# Reading a nanobody interface on an actinomycete monooxygenase

How does a binder grip a surface where small alanines lie among charged side chains? The target, an antibiotic biosynthesis monooxygenase from Actinomycetes, poses this problem at a mostly helical site. Alanine offers little to pack against, while covering a charge costs it favorable contacts with water.

All structures and binding outcomes here are computed predictions, and none comes from an experiment.

Target sequence: MIAQIVTLQVRPGELDGFTAAIAENAAASVATEDGCLQFDVVATAADDHSFVLYERYTDEAALAAHRATDHFARWTRAVGRYVVDGSKVNTVGTVTVHRG

Starting nanobody: EVQLLESGGGEVQPGGSLRLSCAASGFTLSDYVMSWYRQAPGKQREWVSTIEINGDTYYAESVKGRFTISRDNAKNTLYLQMSSLRAEDTAVYYCARGGYEFGDFPPGKPYFVWGQGTLVTVKP

Numbering is sequential along each chain rather than by an antibody scheme. Every replacement is in the binder, and each mutant is built from and compared with the baseline, the best design so far. CDR1, CDR2 and CDR3 are the binder's variable loops.

## 1. V33P/Y100L

Val33 in CDR1 rests on target Phe72, and Tyr100 in CDR3 on target Arg77. How do proline and leucine fare in their places?

Prediction: The pair is expected to hurt, so the starting design remains the baseline. No reliable binding pose emerges. Proline may distort CDR1, but its effect cannot be separated from leucine's.

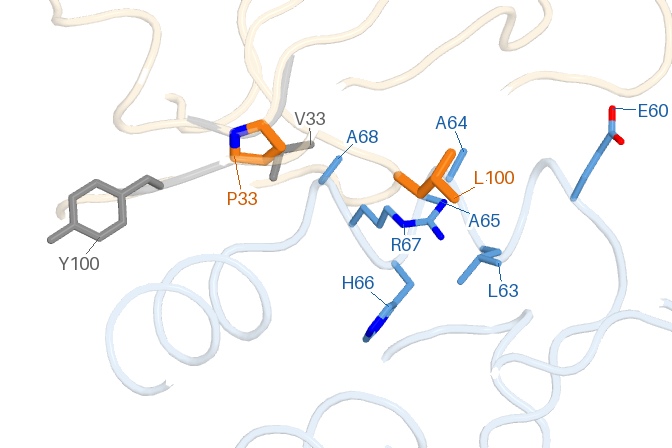
V33P/Y100L overlaid on the baseline pose, with old side chains gray, new ones orange and target residues, including Ala64, Arg67 and Ala68, blue. These views use one predicted model apiece and draw its polar contacts as dashes; the text goes by what most predictions agree on, which may be fewer bonds.

## 2. G98W/P110I

In CDR3, Gly98 grazes target Ala68 and Pro110 lies against target Ala65. What does more hydrophobic bulk do?

Prediction: It is predicted to be damaging, and the baseline stands. The mutant cannot be placed with confidence, perhaps because tryptophan needs more room than the helix leaves.

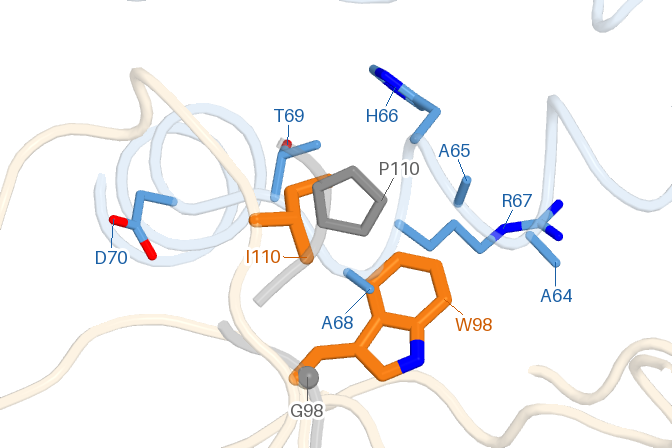
G98W/P110I on the baseline pose, beside target Ala65 and Ala68.

## 3. E52L/G99N

Glu52 in CDR2 contacts target Phe72 and forms a salt bridge with target Lys88. Gly99 in CDR3 shares a backbone hydrogen bond with target Ala68. What follows from leucine and asparagine here?

Prediction: These replacements are expected to hurt and are dropped. The pose is uncertain, but leucine cannot form a salt bridge, and asparagine may crowd a close backbone approach.

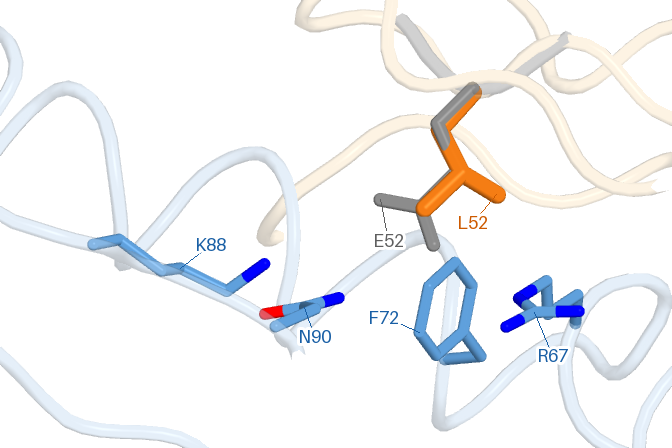
E52L on the baseline pose, near target Phe72 and Lys88.

## 4. D104K/F112W

In CDR3, Asp104 brushes target Asp70 and Phe112 covers target Ala68. How does a charge reversal combine with a larger ring?

Prediction: The combination is predicted to be damaging and is not kept. No dependable pose shows why. Lysine should suit a nearby acid, which casts some suspicion on tryptophan.

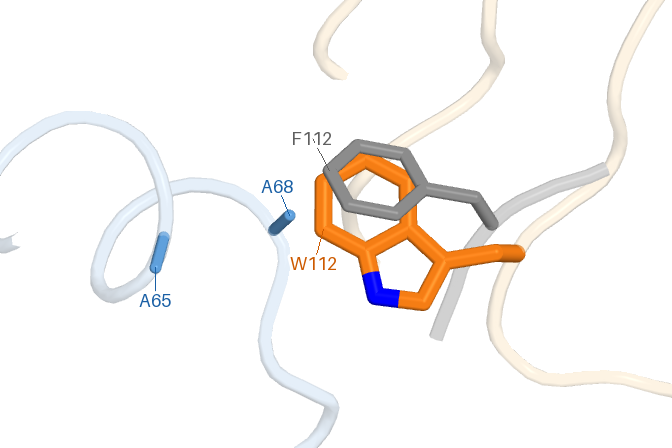
F112W on the baseline pose, with target Ala65 and Ala68.

## 5. E52L/G108S

Binder Glu52 meets target Phe72 and Lys88, while the backbone of Gly108 in CDR3 hydrogen-bonds to target Thr32. What if they become leucine and serine?

Prediction: This is expected to hurt, leaving the baseline in place. The complex is not confidently modelled. Either the lost charge or reduced loop flexibility could be responsible.

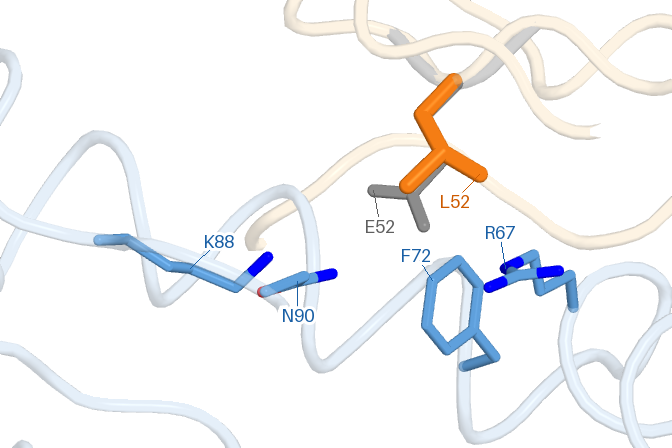
E52L on the baseline pose, among target Arg67, Phe72, Lys88 and Asn90.

## 6. G98N/Y100S

Binder Gly98 lightly touches target Ala68, and binder Tyr100 leans on target Arg77. What do two small polar side chains do in CDR3?

Prediction: They are predicted to be strongly advantageous, and this mutant becomes the baseline. Asn98 hydrogen-bonds to the backbone of target Arg67 and packs against Ala68. Ser100 bonds to target Asp70 through both backbone and side chain.

Elsewhere, binder Glu52 and Asp104 gain hydrogen bonds to target Thr76 and Asp70, respectively, while binder Gly99 loses its bond to Ala68. Compact donors plausibly suit these exposed oxygens, though neither replacement is tested alone.

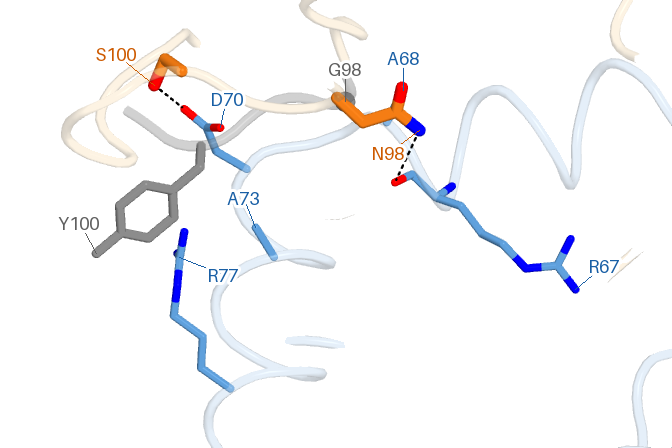
G98N/Y100S with target Arg67, Ala68, Asp70 and Arg77.

## 7. Y32Q/P107Y

Tyr32 in CDR1 just reaches target Arg77, and Pro107 in CDR3 sits against target Thr32. How do glutamine and tyrosine compare?

Prediction: The pair is expected to hurt and is set aside. Gln32 hydrogen-bonds to Arg77 and binder Gly99 regains its bond to target Ala68, but Tyr107 only skims Thr32. The new bonds may not repay their cost in lost hydration.

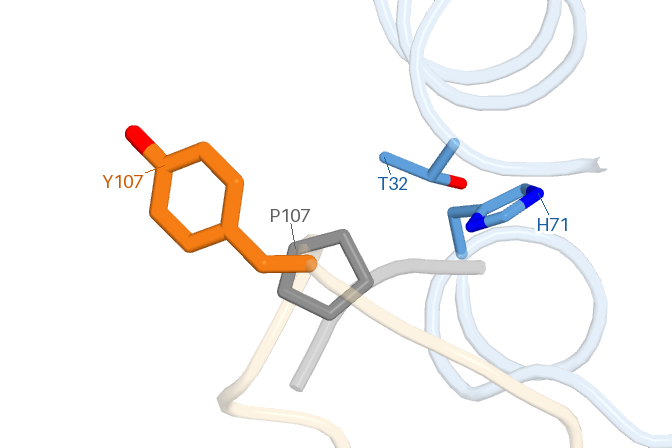
P107Y beside target Thr32 and His71.

## 8. G99E/P107A

Binder Gly99 makes faint contact with target Ala68 and Asp70, and binder Pro107 rests on target Thr32. What happens with glutamate and alanine?

Prediction: The change is predicted to be severely damaging, so the baseline holds. No trustworthy pose results. Glutamate may add both crowding and repulsion next to Asp70.

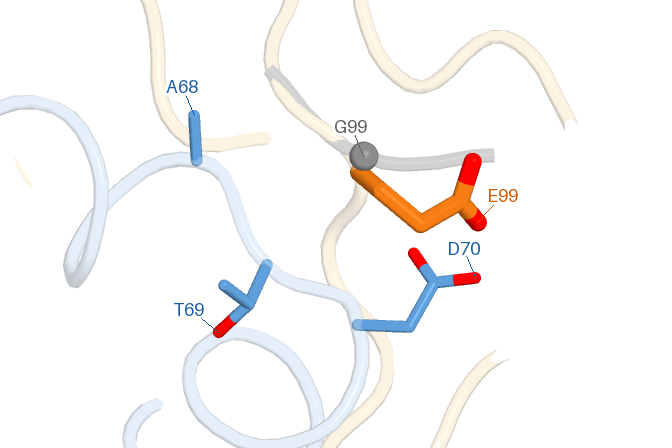
G99E on the baseline pose, by target Ala68, Thr69 and Asp70.

## 9. Y32W/P107A

Binder Tyr32 grazes target Arg77, while binder Pro107 contacts target Thr32. What if the same alanine comes with a tryptophan in CDR1?

Prediction: This is expected to hurt greatly, and neither replacement is kept. Without a reliable pose, contacts offer no explanation, although tryptophan may fit its own loop poorly.

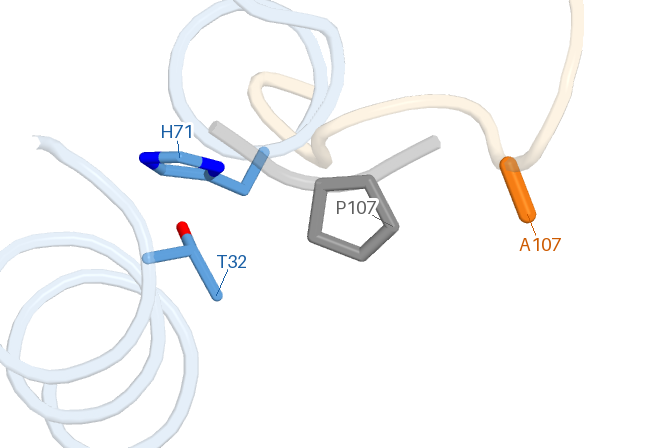
P107A on the baseline pose, near target Thr32 and His71.

## 10. S30D/Y111R

Ser30 in CDR1 has no stable target contact, and Tyr111 in CDR3 shares a backbone hydrogen bond with target Ala68. What comes of adding a charge to each loop?

Prediction: The pair is expected to help and joins the baseline. Asp30 just reaches target Arg77, and Arg111 forms a salt bridge with target Asp70, so charge complementarity may contribute.

Binder Gly99 recovers its bond to Ala68, binder Glu101 meets target Arg74, and binder Ile53 shifts from target Thr76 to Ala73. Binder Asp31 loses a hydrogen bond to Arg77, and binder Tyr58 its packing against target Asn90.

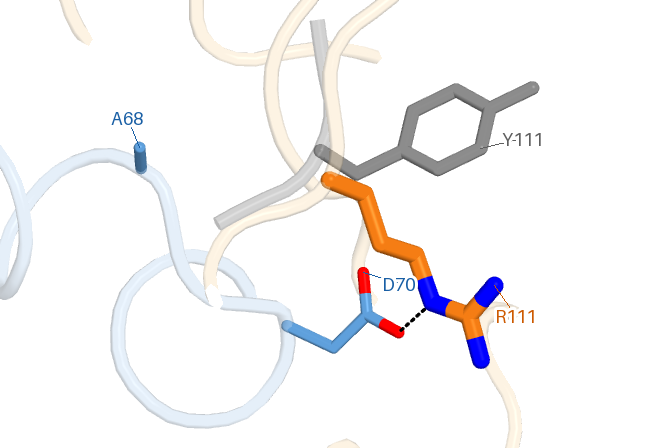
Y111R with target Ala68 and Asp70.

## 11. S100I/G103S

In CDR3, the Ser100 backbone bonds to target Asp70, and Gly103 brushes target Asp70 and Arg74. How does enlarging both residues play out?

Prediction: It is predicted to be damaging, and the baseline stays. Ile100 keeps the backbone bond, but Ser103 has no lasting contact and binder Glu101 stops packing against Arg74. A greasy side chain may be a poor neighbor for Asp70, or the loop may need its glycine.

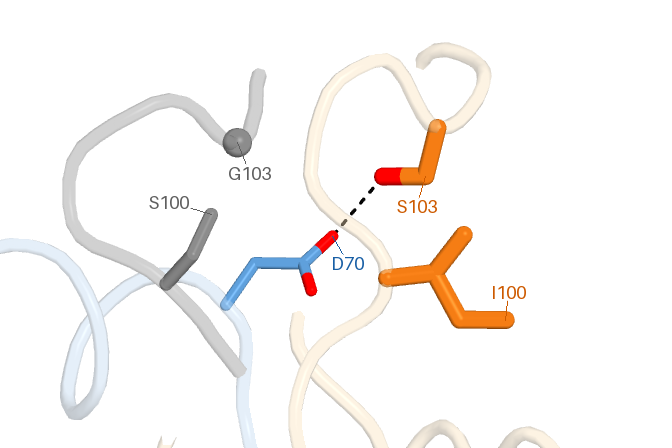
S100I/G103S near target Asp70, with the old binder overlaid on the new pose.

## 12. N98G/R111Y

Binder Asn98 lies against target Ala68, and binder Arg111 pairs with target Asp70. What if both revert to their starting residues?

Prediction: The reversions are predicted to be tolerated, with about the same outcome, so the baseline retains Asn98 and Arg111. Gly98 only grazes Ala68, and Tyr111 has no persistent contact. This suggests that Y100S and S30D, both still present, carry much of the earlier gains.

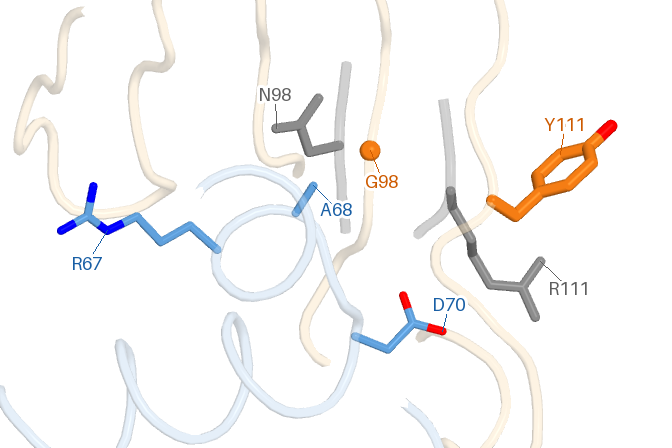
N98G/R111Y beside target Arg67, Ala68 and Asp70.

## 13. V33I/P110W

Binder Val33 now contacts target Phe72 and Ala73, and binder Pro110 spans target Ala65 and Ala68. What do larger nonpolar residues do?

Prediction: They are expected to hurt badly and are discarded. The mutant finds no convincing pose, possibly because one or both overfill a close fit.

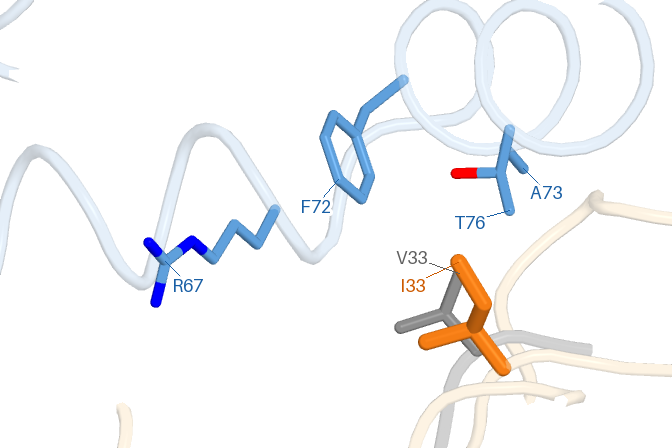
V33I with target Phe72, Ala73 and Thr76.

## 14. D104T/P107D

Binder Asp104 lightly touches target Asp70, while binder Pro107 no longer has a steady partner. What is the effect of moving an acid along CDR3?

Prediction: The move is predicted to be advantageous, and both replacements enter the baseline. Thr104 only brushes Asp70, as Asp107 does target Thr32, so contacts explain little. Less repulsion from Asp70 is possible, provided that something else outweighs that benefit in D104K/F112W.

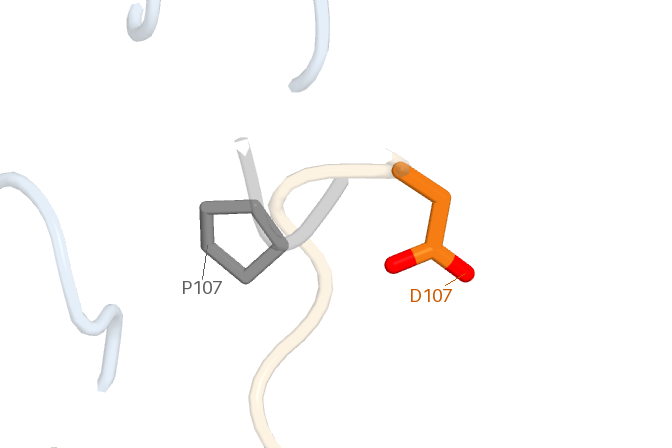
P107D, with the old binder overlaid on the new pose and no target residue close enough to draw.

## 15. E101A/D107S

In CDR3, Glu101 packs against target Arg74 and Arg77, forming a salt bridge with the latter, and Asp107 skims target Thr32. What happens without these two acids?

Prediction: Their loss is predicted to be tolerated, with little change, and the baseline is kept. Ala101 still touches Arg77, while Ser107 has no stable contact. New packing of binder Phe102 against Arg77 may offset the missing salt bridge.

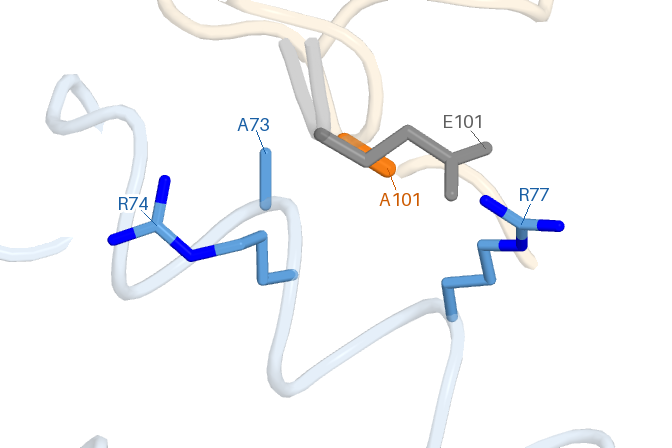
E101A near target Ala73, Arg74 and Arg77.

## 16. E52L/D107S

Binder Glu52 now rests on target Phe72 and Thr76, and binder Asp107 grazes target Thr32. How do leucine and serine fare?

Prediction: This pair is predicted to be highly damaging and is not adopted. No reliable pose is found. Because D107S is tolerated alongside E101A, leucine is the likelier cause, perhaps because this position needs a polar group.

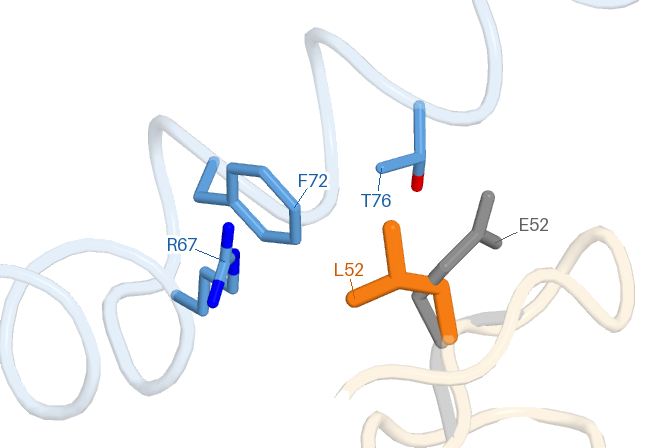
E52L on the baseline pose, with target Arg67, Phe72 and Thr76.

## 17. G103I/P110I

The backbone of binder Gly103 bonds to target Arg74, and binder Pro110 sits on target Ala68. What do two isoleucines bring?

Prediction: They are expected to hurt, and the baseline is unchanged. Ile103 keeps the bond and packs against target Asp70, while Ile110 covers target Ala65, Ala68 and Thr69. However, binder Val33 loses its packing against target Phe72 and Ala73, and binder Asn54 its hydrogen bond to target Thr76. Bulk in CDR3 may unseat the other loops.

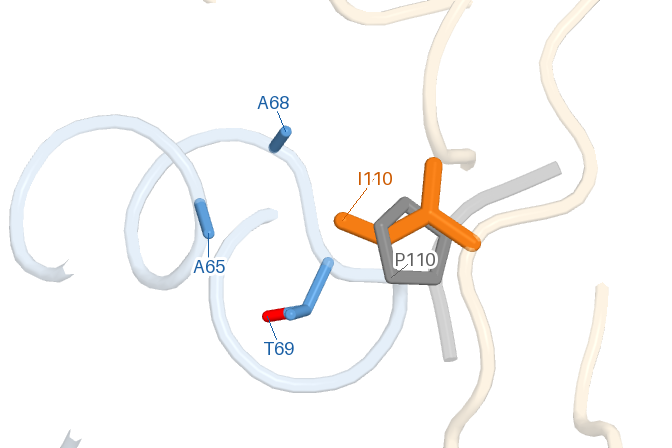
P110I against target Ala65, Ala68 and Thr69.

## What this target wants

The best design is mutant 14, which carries S30D/G98N/Y100S/D104T/P107D/Y111R and is predicted to bind far better than the start.

Final sequence: EVQLLESGGGEVQPGGSLRLSCAASGFTLDDYVMSWYRQAPGKQREWVSTIEINGDTYYAESVKGRFTISRDNAKNTLYLQMSSLRAEDTAVYYCARNGSEFGTFPDGKPRFVWGQGTLVTVKP

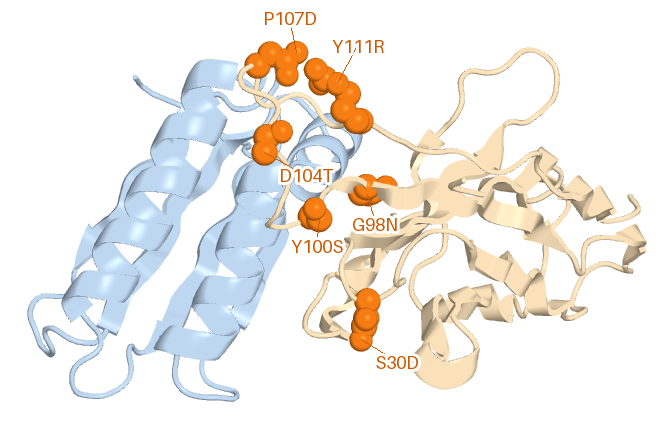
The final complex, with the target pale blue, the binder pale orange and side chains that differ from the start as orange spheres.

The predictions favor small CDR3 residues that let the backbone approach the target. Binder Gly99, Ser100 and Gly103 hydrogen-bond through their backbones to target Ala68, Asp70 and Arg74, respectively, while binder Asn98, Pro110 and Phe112 surround Ala68. Compact binder Val33 and polar Glu52 meet target Phe72, and the binder's aromatic Trp47 and Tyr58 cover target Ala64 and Arg67.

They also favor acids near target bases, with binder Asp31 and Glu101 facing Arg77 and binder Asp56 facing Lys88. Neutral polar residues at binder positions 100 and 104 appear to suit target Asp70. Individual salt bridges can be dispensable, as at binder positions 101 and 111.

Since all replacements come in pairs, individual blame is an inference. With that caution, the predictions favor avoiding leucine at binder position 52, hydrophobic residues at 100, loss of glycine at 99 or 103, and large additions of bulk at 33, 98, 110 or 112.